User: What surface does this nanobody cover on its target, an SCP2 domain-containing protein?

Target: MPTVIEIFNEVHSRLTEPGKVGNTTGAYQFDLSGDEGGPFHIVIRDGVGEAGAGAAENPNTTISMSAADFVGLATGKLDPTMAFMTGKLKVRGDMALAMKLQNLLR

Starting nanobody: EVQLVESGGGLVQPGGSLRLSCAASDYTHSIKATGWYRQAPGKGREFVAAIDRSGSTEYADSVKGRFTISRDNSKNTVYLQMNSLRAEDTAVYYCAAIVITGDLYFYWGQGTQVTVSS

Predicted complex (target, then binder):
Amino acid sequence: MPTVIEIFNEVHSRLTEPGKVGNTTGAYQFDLSGDEGGPFHIVIRDGVGEAGAGAAENPNTTISMSAADFVGLATGKLDPTMAFMTGKLKVRGDMALAMKLQNLLR
Amino acid sequence: EVQLVESGGGLVQPGGSLRLSCAASDYTHSIKATGWYRQAPGKGREFVAAIDRSGSTEYADSVKGRFTISRDNSKNTVYLQMNSLRAEDTAVYYCAAIVITGDLYFYWGQGTQVTVSS
């Protein structure tokens, strides 16, 4: 199982290459709880950007979930729609942007 | 627009069973997931069970092994079979559906009362 840090490092790597994650634009804040938790961010303009530890400055959407559930989301063990329905994934802000998260983590 | 109509609630003794139905109108092909939530007096609405388009299911820990969610696509209906009912299951049960057509839409039914009383 990858760690949270490894997941964000992989996302960051893909964001440095145009076209790897489509043409999404937006700022994500992740408030992950539990072991490996803490604030993380993904900031993208036209599919290029950066990801890593630390809060986003002006996030368009804030996603709250446990770090364990986040790893499940990134590895395909947890569907984002079901995570939202069950309350494992909470969204504050832009819901449509939040639902594109699956595309970023794969 | 999706309209959701719940039915099947009522009064039942502890240990008894009920089956709730949630009939969906129009745009059922756009529904990504359908689920059940419940709200007891003076409490917040809580998740009970959900089923997605692929047939995968999720349950709240408090109902696992007692409740079963299922779907009949020919009737555009989702069911919640509730067995081994307890007083703690007394609540208004709401059907909900998630539709994603660019934006996320969350639709609620009007609710059906389930009362478990000795």

Expert: It covers a mostly helical, hydrophobic patch formed by target T81, M82, F84, M85, T86, M95 and M99. Target M85 is central, surrounded by binder A33, Y37, F47, A50 and I98. Numbering is sequential along each chain, not by an antibody scheme. All structures and binding outcomes here are computed estimates, with nothing measured.

User: What does the binder mutation A33R do?

Expert: It is predicted to weaken binding greatly. A33 in CDR1 rests against target M85, and with arginine there is no reliable bound pose. A long, charged side chain probably fits poorly beside that methionine.

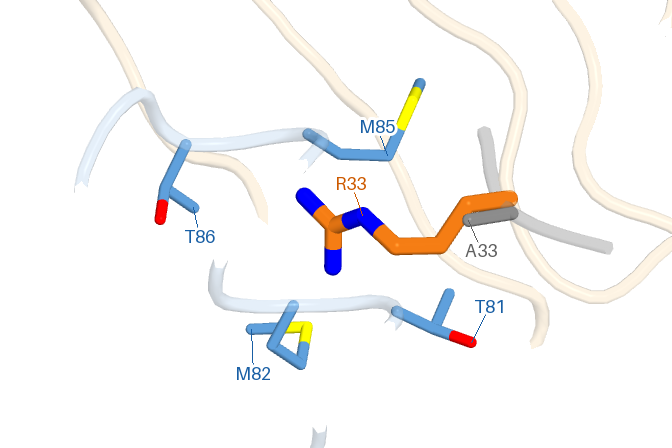
A33R near target T81, M82, M85 and T86, with the old side chain gray, the new one orange and target residues blue. These views use one predicted model apiece and draw its polar contacts as dashes; a bond that most other predictions lack is treated as absent in the text.

User: And I100L?

Expert: Predicted binding is essentially unchanged. Neither side chain at this CDR3 position holds a steady target contact. Binder D52 no longer sits near the like-charged target D79, without evident benefit.

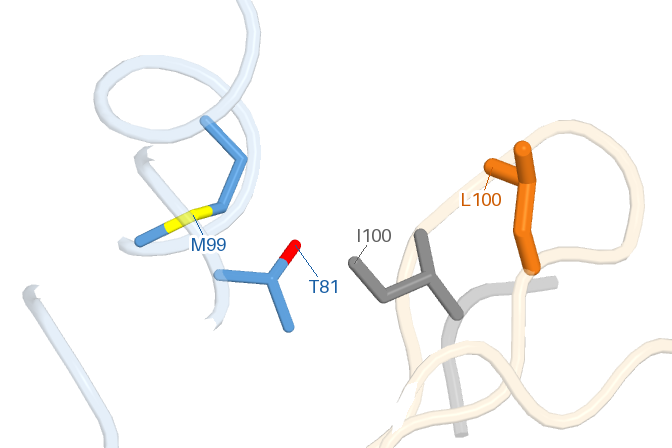
I100L with target T81 and M99.

User: What about D52S?

Expert: This variant is expected to bind about as well as the start. Serine keeps this CDR2 position's contact with target M82 and removes the negative charge near target D79, suggesting that any repulsion costs little.

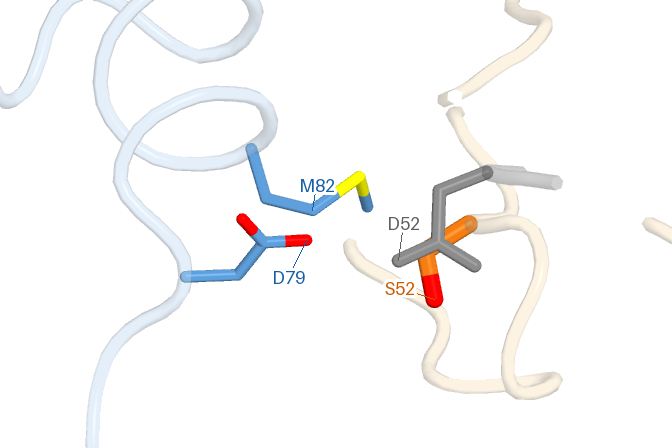
D52S with target D79 and M82.

User: How does K32R+S56G+Y105R fare?

Expert: Little change in binding is predicted. Before and after, binder position 32 only grazes target T81, position 56 brushes target M82, and position 105 has no lasting contact.

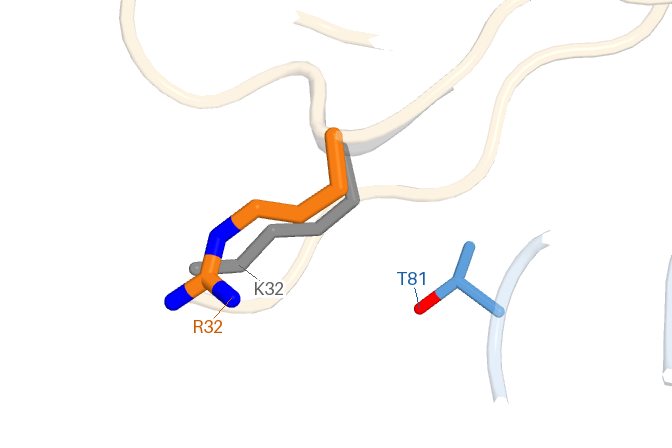
K32R with target T81.

User: And D52E+I98Y+D103M?

Expert: A much weaker binder is expected, with no dependable pose. Originally, D52 contacts target M82, D103 skims target A96, and I98 in CDR3 nestles against target T81, F84 and M85. Tyrosine may crowd that site, though its effect is not isolated.

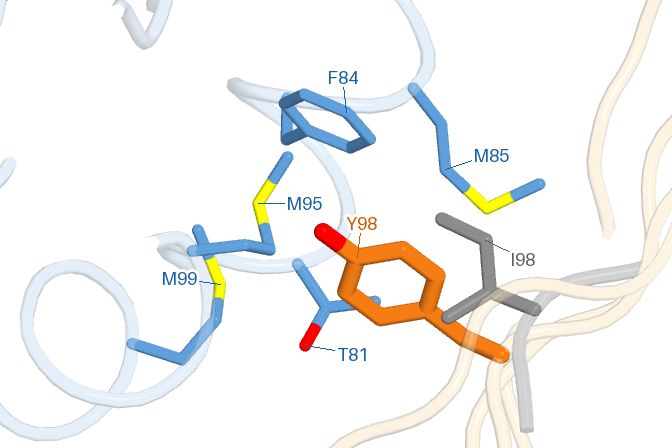
I98Y with target T81, F84, M85, M95 and M99.

User: What about G35I+D52M+I98Y?

Expert: This is also predicted to weaken binding sharply, leaving the new contacts uncertain. G35 in CDR1 lightly touches target M85, so enlarging both it and binder I98 may leave that methionine too little room.

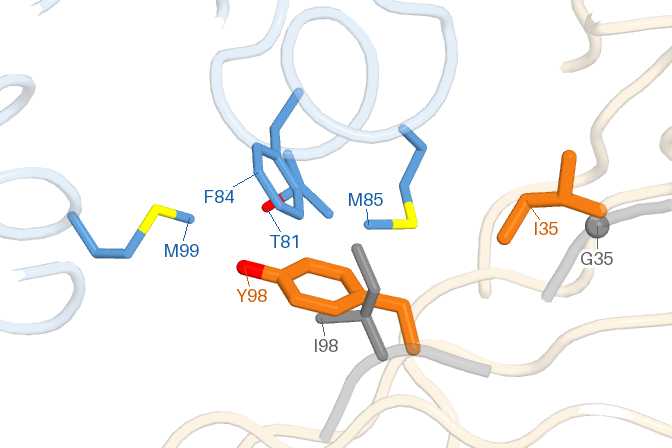
I98Y and G35I with target T81, F84, M85 and M99.

User: What happens with A33P+G35Q+I98N?

Expert: It is expected to be a far weaker binder, and no convincing complex emerges. All three positions border target M85. Polar amides may suit this greasy surface poorly, and proline could distort the backbone.

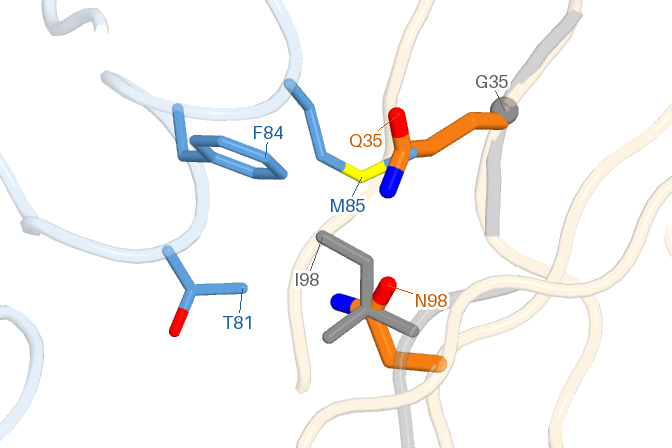
I98N and G35Q laid onto the earlier design's pose, with target T81, F84 and M85.

User: And A33V+G35Y+L104V?

Expert: Binding is predicted to weaken greatly, with no trustworthy pose. Two side chains grow beside target M85, while L104 in CDR3, which lies against target M95 and M99, shortens. Crowding or lost reach could be responsible, but this variant cannot separate them.

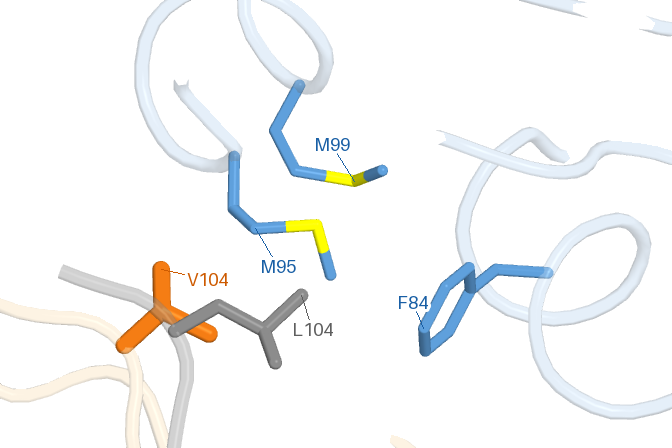
L104V laid onto the earlier design's pose, with target F84, M95 and M99.

User: How about A33W+D52W+E58Q?

Expert: The expectation is a much weaker binder that cannot be placed reliably. The original residues cover target M82, M85 and T86, and two tryptophans may be too bulky there.

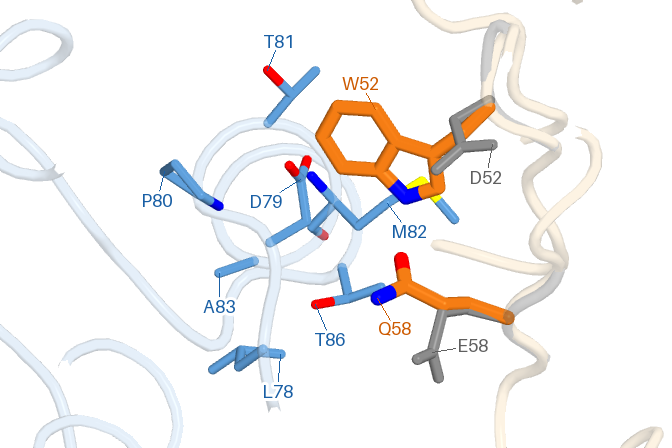
E58Q and D52W overlaid on the earlier design's pose, with target D79, T81, M82 and T86.

User: What does D52Y do alone?

Expert: It is predicted to weaken binding severely, leaving no clear pose. Since serine is tolerated against target M82, the likely problem is the ring's bulk rather than the lost charge.

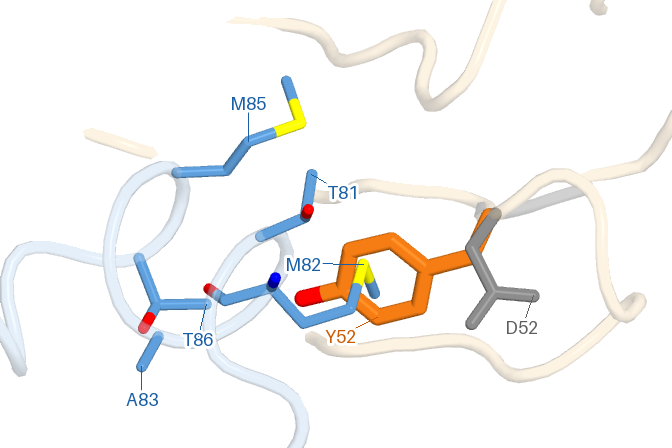
D52Y overlaid on the earlier design's pose, with target T81, M82, M85 and T86.

User: And A50F+D52V+G102F?

Expert: A far weaker binder is expected, so the start remains the best design so far. A50 in CDR2 meets target M82 and M85, D52 meets target M82, and G102 grazes target A96. The added rings may obstruct docking, but no reliable pose shows how.

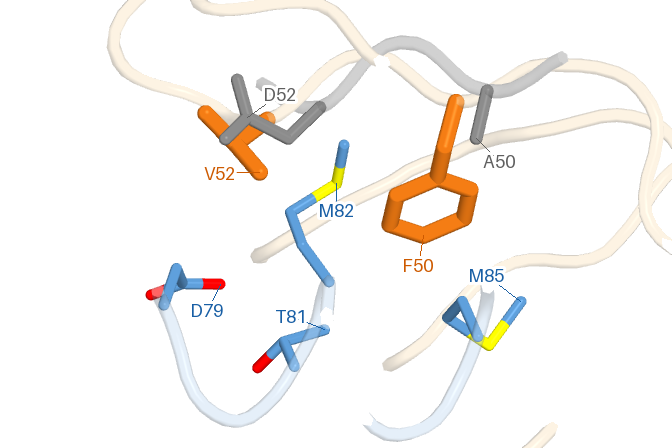
A50F and D52V with target D79, T81, M82 and M85.

User: What about D103P+L104M+F106K?

Expert: This is predicted to strengthen binding and becomes the best design so far, carrying all three CDR3 mutations forward. M104 keeps leucine's contact with target M99 and trades target M95 for F84. K106 lies against target F84 and M85, where phenylalanine meets only F84, and P103 gives up a faint touch on target A96. Elsewhere, binder K32 gains a hydrogen bond to target T81, while binder D52 leaves target M82. The flexible methionine and lysine chains may follow the hydrophobic surface better, though no single mutation can take the credit.

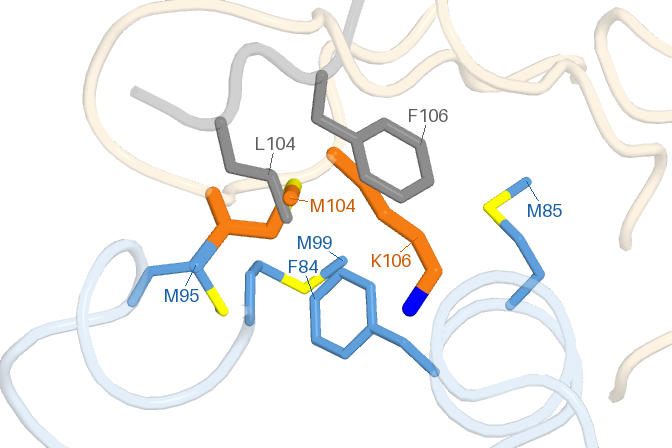
L104M and F106K with target F84, M85, M95 and M99.

User: What does A50I do on that background?

Expert: It is predicted to weaken binding greatly and is dropped. Alanine fits against target M82 and M85, whereas isoleucine yields no credible pose. Space here seems too tight even for a hydrophobic enlargement.

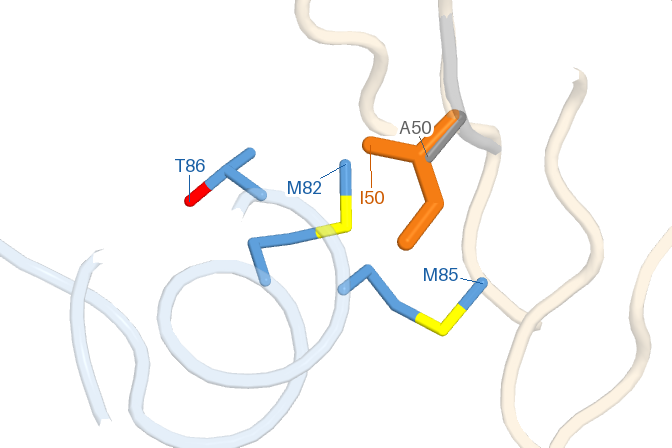
A50I laid onto the earlier design's pose, with target M82, M85 and T86.

User: And D52G+T57Q+I98W?

Expert: This variant is expected to be a much weaker binder and is not kept. Beforehand, D52 lies near target D79, T57 brushes target M82, and I98 contacts target F84 and M85. The new arrangement is uncertain, but tryptophan may overfill the space at 98.

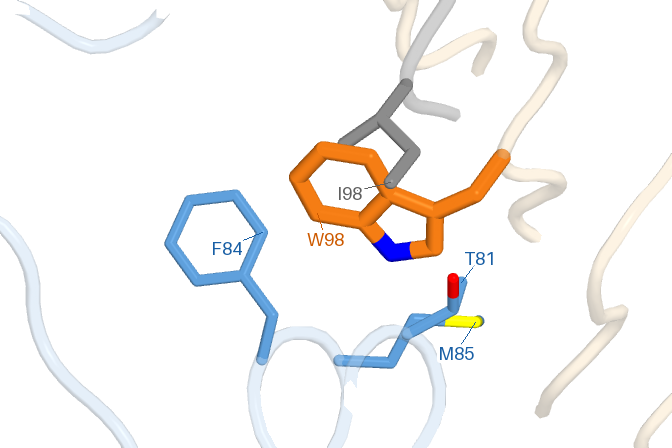
I98W with target T81, F84 and M85.

User: What about A33V alone?

Expert: It is expected to be a far stronger binder and becomes the best design so far. Alanine contacts only target M85, while valine reaches T81 and M82 too, plausibly filling a small hydrophobic gap. Binder D52, A96 and M104 gain contacts with target M82, M85 and T81, respectively. The binder's K32 hydrogen bond and A50 contact with target M85 disappear, as does D52's closeness to target D79. The result for A33V+G35Y+L104V therefore probably reflects its other mutations or its different CDR3.

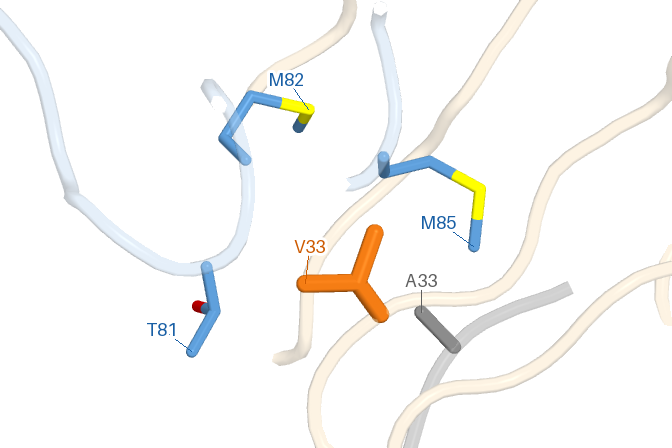
A33V with target T81, M82 and M85.

User: How does I98V+V99M+Y105R fare?

Expert: These CDR3 mutations are predicted to strengthen binding, giving a new best design so far. V98 keeps target T81 and F84 but releases M85. Binder position 99 still only grazes target M99, R105 adds a light touch on target M95 to that on F84, and binder M104 loses target T81. These contacts do not explain the gain.

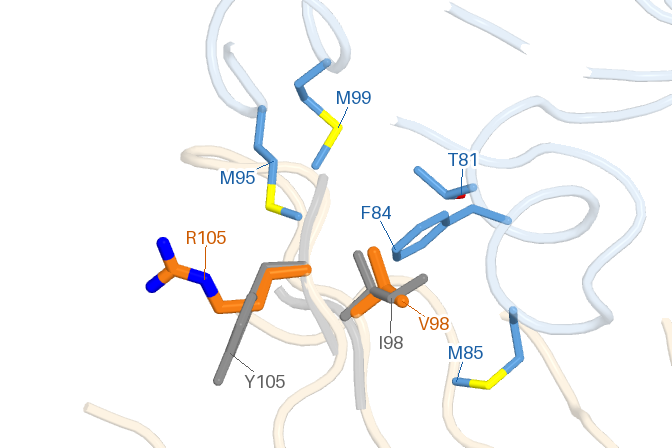
I98V and Y105R with target T81, F84, M85, M95 and M99.

User: And E58R+V98K+G102I?

Expert: A much weaker binder is expected, with no settled pose, so these mutations are dropped. Beforehand, E58 lies against target M82 and T86, V98 against target T81 and F84, and G102 skims target A96 and M99. Burying lysine's charge at 98 is one plausible cause.

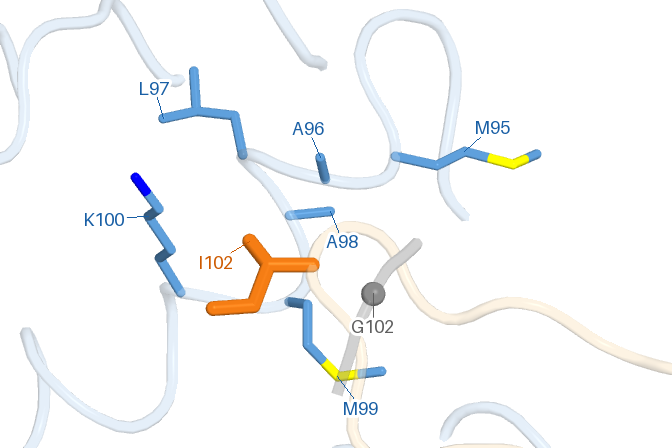
G102I overlaid on the earlier design's pose, with target M95, A96, A98 and M99.

User: Which design is best overall?

Expert: It is A33V+I98V+V99M+D103P+L104M+Y105R+F106K, which has a confidently modelled interface and is expected to be a far stronger binder than the start.

Its sequence: EVQLVESGGGLVQPGGSLRLSCAASDYTHSIKVTGWYRQAPGKGREFVAAIDRSGSTEYADSVKGRFTISRDNSKNTVYLQMNSLRAEDTAVYYCAAVMITGPMRKYWGQGTQVTVSS

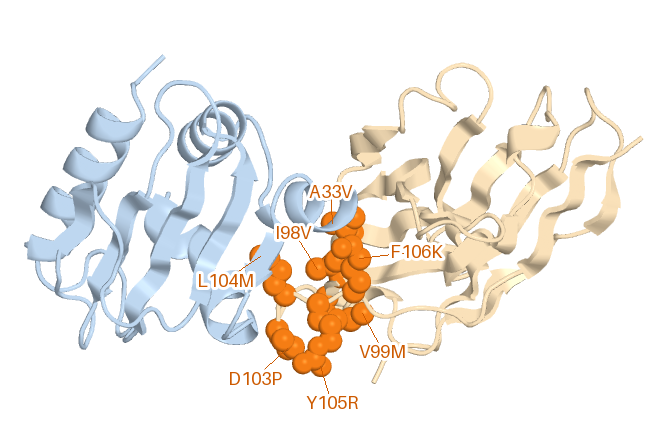
The final complex, with the target pale blue, the binder pale orange and side chains that differ from the start as orange spheres.

User: What does this target want from a binder?

Expert: The predictions favor a close, largely hydrophobic fit around target M82, F84 and M85. Valine at binder position 33 is the clearest single gain, alongside compact residues at 50, 96 and 98. Framework aromatics Y37 and F47 flank target M85, with Y37 hydrogen bonding to its backbone, while binder D52 and E58 cover target M82.

In CDR3, long, flexible side chains at 104 and 106 are favored as a set with P103, which finally rests on target M95. Binder M104 contacts target F84, V91, A98 and M99 and forms a backbone hydrogen bond with target M95. Binder K106 lies along target F84 and M85 and hydrogen bonds to the F84 backbone. At the polar edge, binder K32 forms a salt bridge with target D79 and a hydrogen bond with target Q102.

The predictions disfavor arginine at binder position 33, isoleucine at 50 and tyrosine at 52. Replacing binder G35 or G102, or putting aromatic or polar residues at 98, also looks unfavorable, though that evidence comes only from combined mutations.